# A nanobody against the sigma-G inhibitor Gin

The starting design was a 119-residue nanobody set against Gin, a sigma-G inhibitor from Thermoanaerobacteraceae. All structures and binding changes here were computed, and none was measured.

Target sequence: MVLHMESIATKRKCFICEQQSEDGIEVLGKFLCTNCQQKLINLSPFDEGYDFYRQKMIDIWEGYMRDIKYENRI

Starting nanobody: QVKLEESGGGLVQAGRSLRLSCAASEHTSSIVLLGWFRQAPGKERESVAVIFGNGGVLSYADSVKGRFTISRDNAKKTLYLQMNSLKPEDTAVYYCAALVLSRNSEISWGQGTQVTVSS

The two are predicted to dock like this:
């Protein structure tokens, strides 16, 4: 039965929308689903969701910079 | 990987201005972040200013707020850093950086351009 094999498929939680998806890439150590990739590429300061995406990108950026800084100082 | 080339560095007196440029040499619509970083002798590389690939400033380092402005010319795919009221502590090698969404989404770095601010 095919349904049980589909339950084994790996889904990962998107760093931005926090929804599970099988489709995406890894960006700075976090999973980014295909839908959020498209949104980021087309993001404009005038979009209604701009501040939300901006804050999510700040979070991942600051985490990445902190990890690099911590590793280099120890 | 996108190729990045910085220009505009040099020796300048404190209180004066410089503008850095960074040209991207590859066709990529997947650049989501662009930024300027700097590294002074004996110090770790630090983020100076970061912008979304379509514009919109993401952040400035506290030490440069009100003095530095990051901007982009989308038609030419050129990133700029306008540095006003320069101080000796701004002396560093300045690097352009890009985050391109791809299978291997790591930061791409330019070779750097030296900025030296004399008193």
């Amino acid at each position: 039965m095919v349904l049980h094999m589909e339950s084994i498929a790996t889904k990962r939680k998107c760093f931005i929308c926090e929804q599970q998806s099988e489709d995406g890439i890894e960006v700075l150590g976090k999973f980014l689903c295909t839908n959020c990739q498209q949104k980021l590429i087309n993001l404009s300061p005038f979009d209604e969701g701009y501040d939300f995406y901006r804050q999510k990108m700040i979070d991942i950026w600051e985490g990445y910079m902190r990890d690099i800084k911590y590793e280099n100082r120890i | 990987q996108v190729k990045l080339e910085e220009s505009g560095g040099g020796l300048v007196q404190a209180g004066r201005s410089l503008r850095l440029s960074c040209a991207a040499s590859e066709h990529t619509s997947s650049i989501v972040l662009l930024g300027w970083f700097r590294q002074a002798p004996g110090k770790e590389r630090e983020s100076v200013a970061v912008i979304f690939g379509n514009g919109g400033v993401l952040s400035y380092a506290d030490s440069v707020k009100g003095r530095f402005t990051i901007s982009r010319d989308n038609a030419k795919k050129t990133l700029y850093l306008q540095m006003n009221s320069l101080k000796p502590e701004d002396t560093a090698v300045y690097y352009c950086a890009a985050l391109v969404l791809s299978r291997n989404s790591e930061i791409s770095w330019g070779q750097g351009t030296q900025v030296t601010v004399s008193s």

Numbering runs sequentially along each chain, without an antibody scheme.

The binder's CDR3 lay across the target's strands, with Leu101 among target Ile25, Val27, Leu32, Gln37 and Ile41. CDR2 met a helix around target Arg54, and binder Phe52 reached target Leu43, Tyr50, Arg54 and Met57. Binder Leu33, Phe37, Val50 and Ile107 surrounded target Trp61. Each design was made from the best so far, the incumbent, and compared with it.

## CDR3 and the target's strands

Design 1 combined Leu58Tyr, Leu99Ile, Ser102Gly and Ser105Gly, and the predicted effect on binding was unfavorable. Binder Leu58 had rested against target Arg54 and Ile58, Leu99 against Val27 and Leu28, and Ser105 against Val27, while Ser102 grazed Ile25. The variant could not be placed reliably. Two new glycines may have made CDR3 too flexible, but no mutation was tested alone.

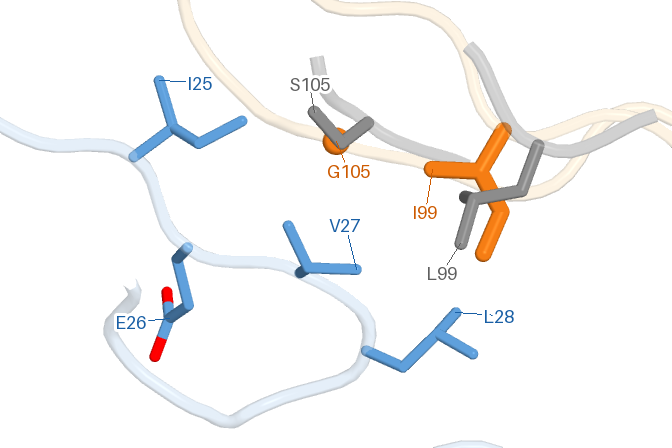
Leu99Ile and Ser105Gly near target Ile25, Glu26, Val27 and Leu28, with old side chains gray, new ones orange and target residues blue. These views use one predicted model apiece and draw its polar contacts as dashes; the description keeps to bonds found in a majority of the models.

Design 2 carried Val50Tyr, Leu101Phe and Ser105Tyr, and its modelled hold on Gin was looser than the incumbent's. Aromatic rings replaced smaller side chains at three contacts: binder 50 at target Trp61, 101 in the patch around Leu32, and 105 at Val27. No dependable pose emerged to show how they fitted.

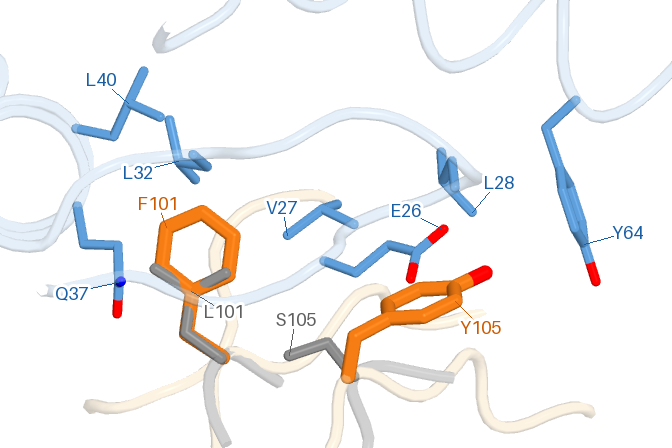
Leu101Phe and Ser105Tyr with target Val27, Leu28, Leu32, Gln37 and Leu40.

Given Leu34Ile, Val50Tyr and Leu101Phe, design 3 was expected to surpass the incumbent in binding. Binder Tyr50 kept the contact with target Trp61 and added a hydrogen bond to Glu62, which valine's side chain cannot make. Phe101 retained the leucine's partners and also reached target Leu40, plausibly filling this largely nonpolar patch better. Binder position 34 had no lasting contact before or after. Design 2 shared both aromatic mutations, so the difference lay in omitting Tyr105, adding Ile34, or both. Design 3 became the incumbent.

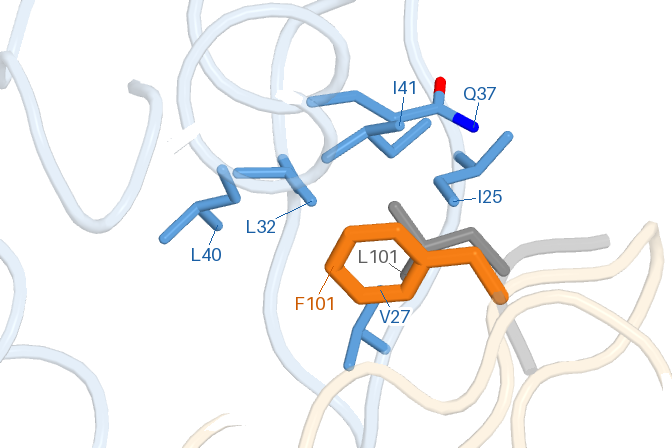
Leu101Phe among target Ile25, Val27, Leu32, Gln37, Leu40 and Ile41.

Design 4, with Val32Pro, Ser105Tyr and Ile107Val, was predicted to be a much weaker binder. Binder Val32 had brushed target Met57, Ser105 had met Val27, and Ile107 had bridged Leu28, Trp61 and Tyr64. The variant's position was uncertain, leaving the loss unexplained.

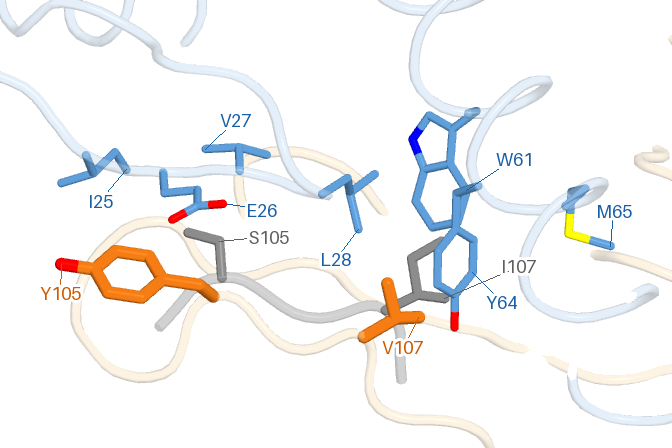
Ile107Val and Ser105Tyr near target Val27, Leu28, Trp61 and Tyr64.

For design 5, with Ser30Gly, Ser59Leu, Phe101Tyr and Ser105Ala, computed binding deteriorated sharply. Binder Tyr101 still met target Ile25, Gln37 and Ile41 but lost Val27, Leu32 and Leu40, suggesting that a hydroxyl was poorly accommodated among these nonpolar residues. Ala105 only skimmed target Glu26, Val27 and Leu28. Binder Leu59 gained a faint touch on Glu62, and position 30 stayed clear of the target.

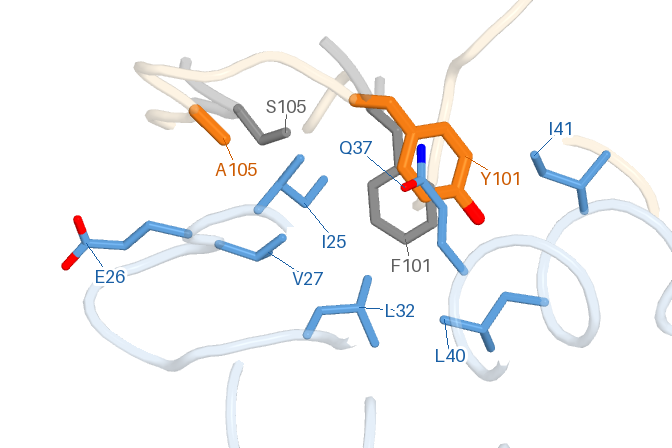
Phe101Tyr and Ser105Ala with target Ile25, Glu26, Val27, Leu32, Leu40 and Ile41.

Design 6 paired Ser105Tyr with Ile107Val and was flagged as probably far looser than the incumbent. It altered the same CDR3 contacts as design 4, at target Val27 and at Leu28, Trp61 and Tyr64, and again gave no trustworthy pose. Pro32 was therefore not needed for a large predicted loss on this background.

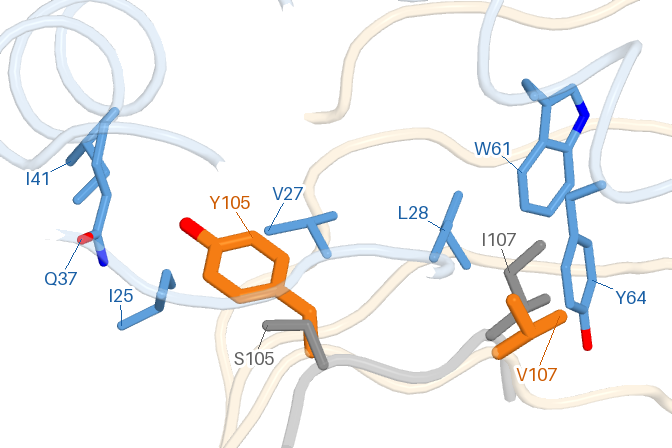
Ser105Tyr and Ile107Val near target Val27, Leu28, Trp61 and Tyr64.

## CDR2, CDR3 and the target's helices

Design 7 brought Val57Trp, Leu58Gln, Leu99Val and Phe101Met, and the predicted effect was strongly unfavorable. Binder Val57 had lightly touched target Tyr50 and Arg54, while Leu58 had met Ile58 and made a backbone hydrogen bond to Arg54. The mutations made position 58 polar, shortened 99 beside target Val27 and Leu28, and removed the ring at 101. Any of these could have weakened nonpolar packing, but the complex was too uncertain to tell.

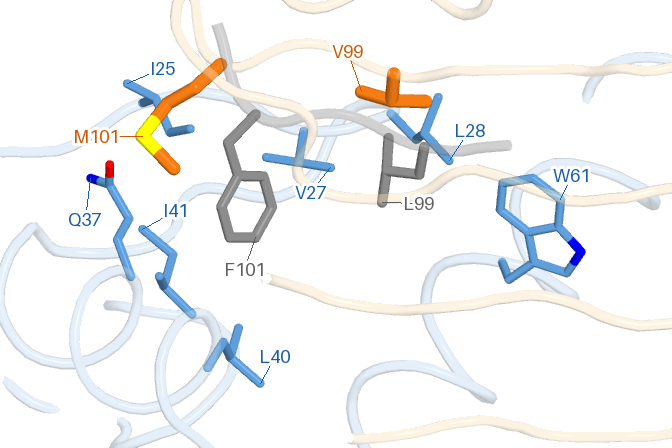
Phe101Met and Leu99Val with target Ile25, Val27, Leu28, Gln37, Leu40 and Ile41.

Design 8 took Asn54Gly, Leu58Ile and Ile107Val, and its modelled grip was firmer than the incumbent's. Binder Ile58 kept the backbone bond to target Arg54 and lay against Arg54, Met57 and Ile58, where leucine had packed against only the last. Gly54 gave up the asparagine's hydrogen bonds to the backbone of target Ile41 and Leu43. Val107 let go of target Leu28 but held Trp61 and Tyr64.

Elsewhere, binder Arg45 met target Met65, Ser47 hydrogen-bonded to Trp61, and the Val57 backbone bonded to target Tyr50, while binder Leu33 lost Met57. CDR2 may have settled more closely along the helix, offsetting the lost bonds. All three mutations were carried forward.

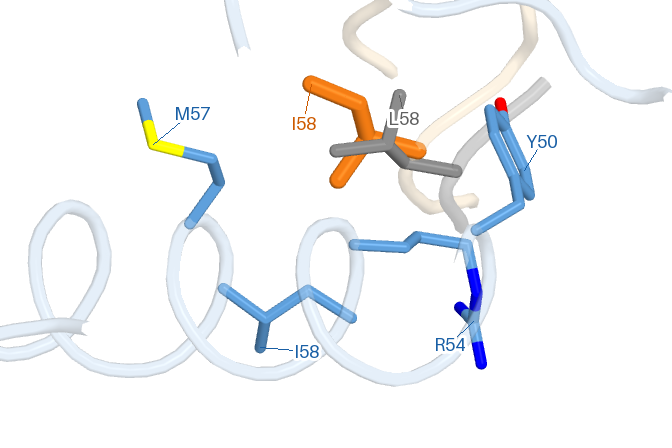
Leu58Ile beside target Tyr50, Arg54, Met57 and Ile58.

## CDR1, CDR3 and their neighbors

Given Thr28Ile, Ile31Phe, Val32Pro and Ser105Tyr, design 9 was expected to outperform the incumbent. Binder Ile28 made no lasting contact, Phe31 brushed target Ile41, and Pro32 traded a light touch on Leu40 for light touches on Ile41 and Met57. Tyr105 lost the serine's contact with target Val27, but binder Glu106 now met Val27 and hydrogen-bonded to the Leu28 backbone. Binder Leu33 regained Met57, while Ser47 lost its bond to Trp61 and Phe101 lost Leu40.

The new side chains touched so little that any benefit was probably indirect, through loop shape. This design became the incumbent. It contained all three mutations of design 4, so their predicted value depended on the surrounding sequence.

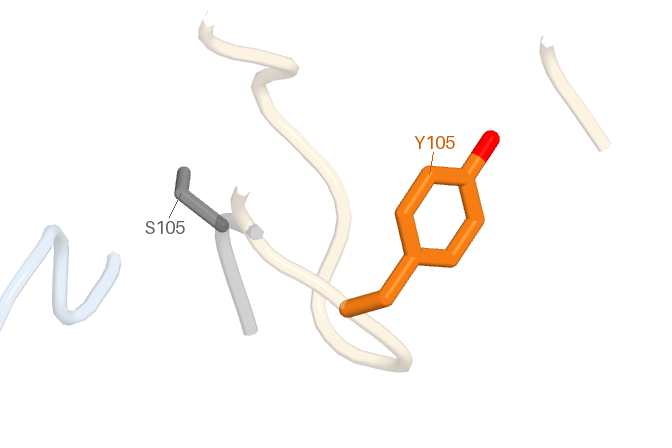
Ser105Tyr, with the old binder laid onto the new pose and no target residue near enough to draw.

Design 10, carrying Tyr50His, Phe52Trp and Arg103Lys, was a far weaker binder by prediction. Binder Arg103 had been out of contact, but Tyr50 had engaged target Trp61 and Glu62, and Phe52 had sat among target Leu43, Tyr50, Tyr53, Arg54 and Met57. No reliable pose resulted. Histidine may have been too short to reach Glu62, or tryptophan too large for its site.

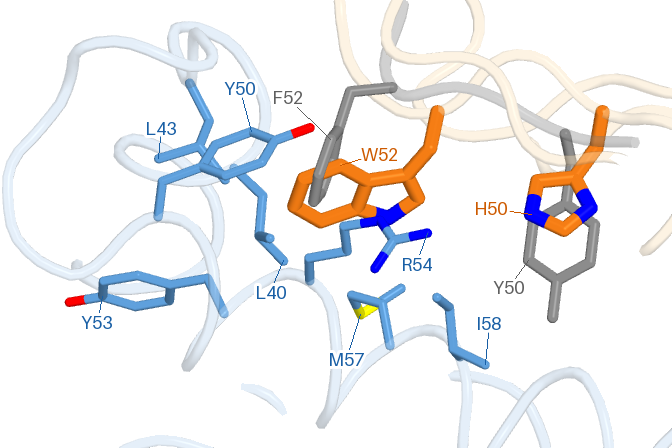
Phe52Trp and Tyr50His with target Leu43, Tyr50, Tyr53, Arg54, Met57 and Ile58.

With Arg103Pro and Glu106His in design 11, computed binding improved. Neither new residue held a steady contact, and binder 106 surrendered its hold on target Val27 and Leu28. Binder Tyr105 took over, lying against Val27 and hydrogen-bonding to the Leu28 backbone. Phe101 recovered target Leu40 and released Ile25. Proline restricts the backbone and may have helped set this arrangement of CDR3. Both mutations entered the incumbent.

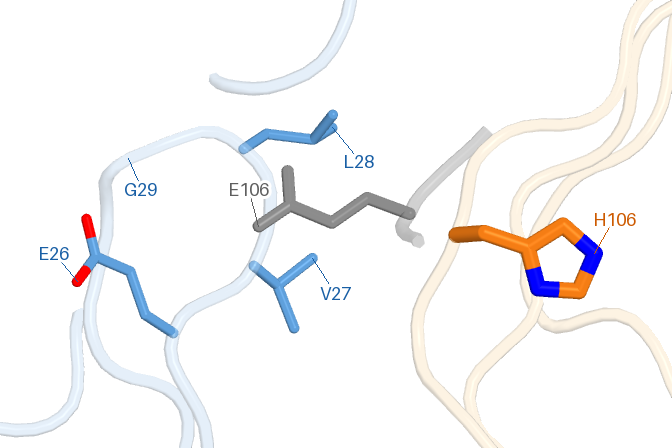
Glu106His near target Glu26, Val27, Leu28 and Gly29.

## Around target Trp61 and the edges of the site

Design 12 combined Ser30Thr, Tyr50Phe and Tyr105Met and was flagged as probably much looser. Binder Ser30 had only grazed target Ile41, but the tyrosines had hydrogen-bonded to target Glu62 and the Leu28 backbone. Both hydroxyls were now gone, a plausible cost, although the variant could not be positioned well enough to check.

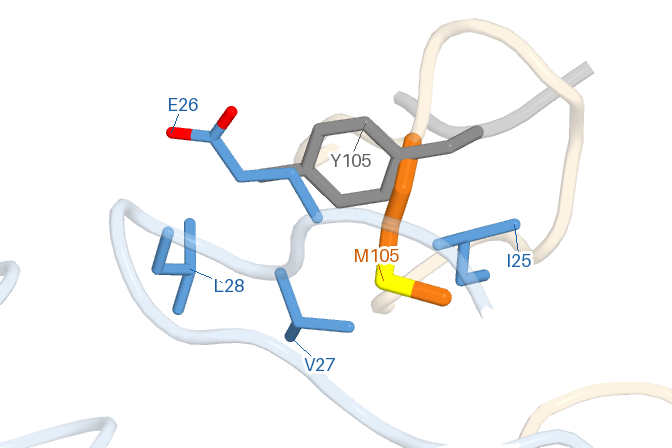
Tyr105Met beside target Ile25, Glu26, Val27 and Leu28.

Design 13 joined Tyr50Phe with Gly56Thr and Leu99Val, and the predicted effect was very unfavorable. Binder 50 again lacked its hydroxyl for target Glu62, and 99 was shortened beside Val27 and Leu28. Binder Gly56 had skimmed target Pro45 and Tyr50, where a branched side chain might have crowded the turn. The pose remained unresolved.

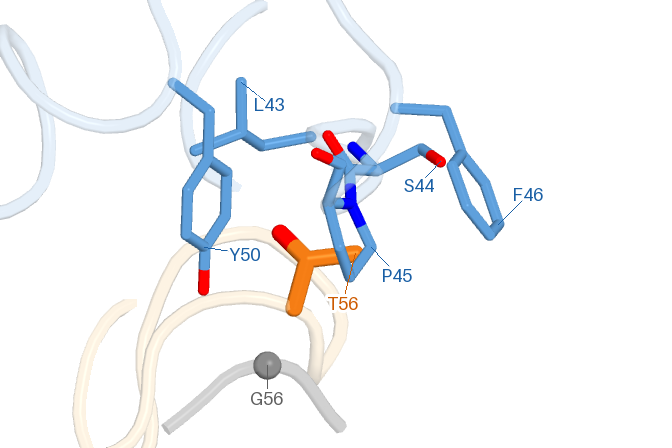
Gly56Thr near target Leu43, Ser44, Pro45, Phe46 and Tyr50, with the variant laid onto the earlier design's pose.

Design 14 had Gly56Arg and Leu99Phe, and its modelled hold was far looser than the incumbent's. Both added bulk, one by target Pro45 and Tyr50, the other by Val27 and Leu28, and no credible placement was found. Isoleucine, valine and phenylalanine at binder 99 had each appeared only in poorer designs, hinting that leucine's shape suited this spot, though other mutations always accompanied them.

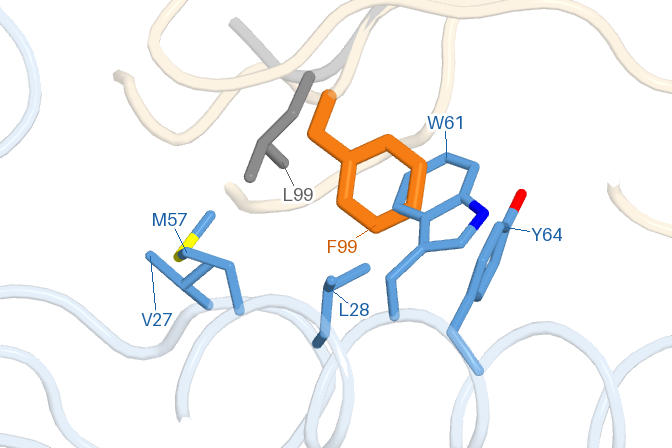
Leu99Phe near target Val27, Leu28, Met57, Trp61 and Tyr64, with the variant laid onto the earlier design's pose.

Given Ser29His, Tyr50Phe and Val107Ile, design 15 was expected to fall far short of the incumbent. Binder Ser29 had brushed target Ile41, and Val107 had rested on Trp61 and Tyr64. The variant had no settled pose. Since isoleucine at 107 had been accommodated in earlier incumbents, suspicion returned to the missing hydroxyl at binder 50, without isolating it.

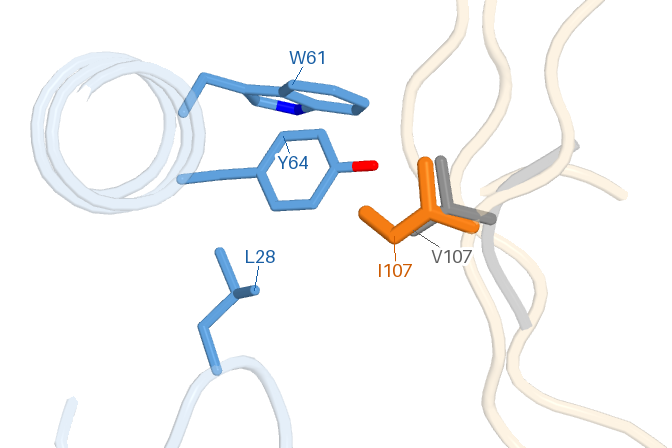
Val107Ile with target Leu28, Trp61 and Tyr64.

Design 16, with Phe101Ser and Val107Tyr, was computed to bind much more weakly. Serine could hardly fill the space that binder Phe101 had occupied among target Val27, Leu32, Gln37, Leu40 and Ile41, and tyrosine may have crowded target Trp61 and Tyr64. Without a reliable complex, both explanations remained inferences.

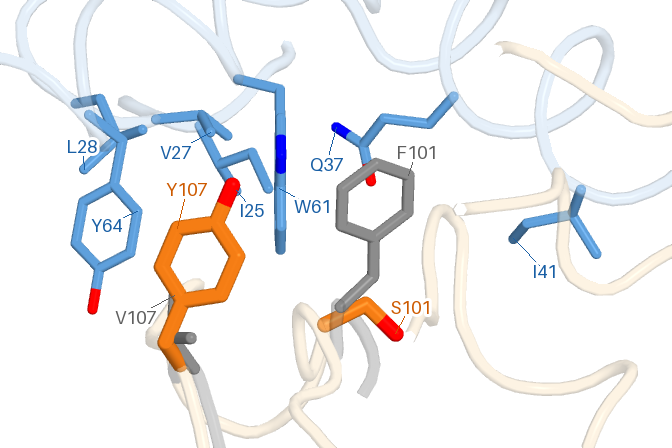
Val107Tyr and Phe101Ser with target Val27, Leu28, Gln37, Ile41, Trp61 and Tyr64.

For design 17, with Leu33Phe and Ser59Val, predicted binding worsened greatly. Both positions kept their partners, binder 33 on target Met57 and Trp61, and 59 on target Ile58. Binder Gly54 gained a backbone bond to target Ile41, and Val57 met Leu43 and Arg54. However, binder Pro32 lost Ile41, and Phe52 lost target Tyr50 and Tyr53. The larger side chains may have displaced neighboring loops, though these mixed changes did not clearly explain so large a drop.

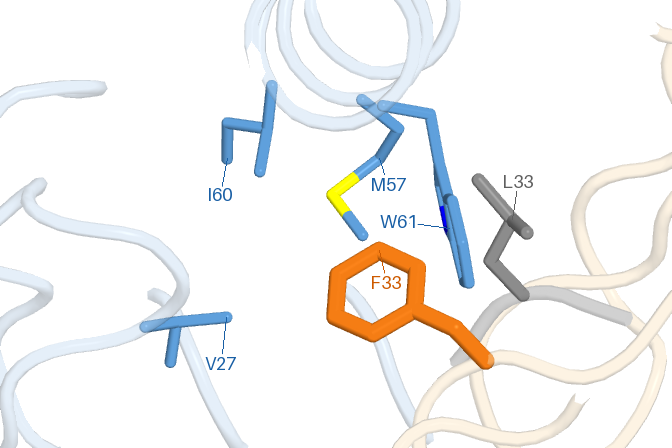
Leu33Phe among target Val27, Met57, Ile60 and Trp61.

## The whole interface

The best overall was design 11, which accumulated the mutations of designs 3, 8, 9 and 11. It was predicted to bind far better than the start, with a confidently modelled interface.

Final nanobody: QVKLEESGGGLVQAGRSLRLSCAASEHISSFPLIGWFRQAPGKERESVAYIFGGGGVISYADSVKGRFTISRDNAKKTLYLQMNSLKPEDTAVYYCAALVFSPNYHVSWGQGTQVTVSS

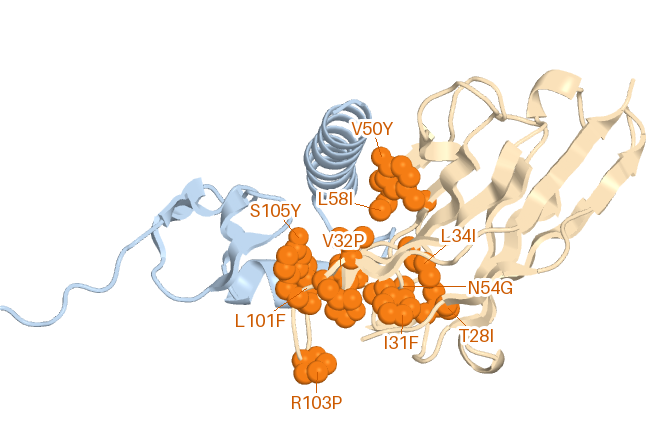
The final complex, with the target pale blue, the binder pale orange and side chains that differ from the start as orange spheres.

The predictions favored a broad, mostly nonpolar interface with a few well-placed hydrogen bonds. Binder 101 did best as phenylalanine against target Val27, Leu32, Gln37, Leu40 and Ile41, with Leu99 nearby on Val27 and Leu28. Tyr105 served the same edge and bonded to the Leu28 backbone, but only in a suitable loop context.

Along the helix, the favored set was binder Phe52 by target Tyr50 and Tyr53, Ile58 against target Arg54, Met57 and Ile58, and backbone hydrogen bonds from binder 57 and 58. Target Trp61 was enclosed by medium-sized aliphatic residues at binder 33 and 107, framework Phe37 and Trp109, and binder Tyr50, which also hydrogen-bonded to Glu62.

The predictions disfavored designs that replaced binder Tyr50, Leu99, Phe101 or Gly56, or that added bulk at 33, 52 or 107. Because mutations always came in groups, these cautions apply to the combinations tried and are less certain for any single residue.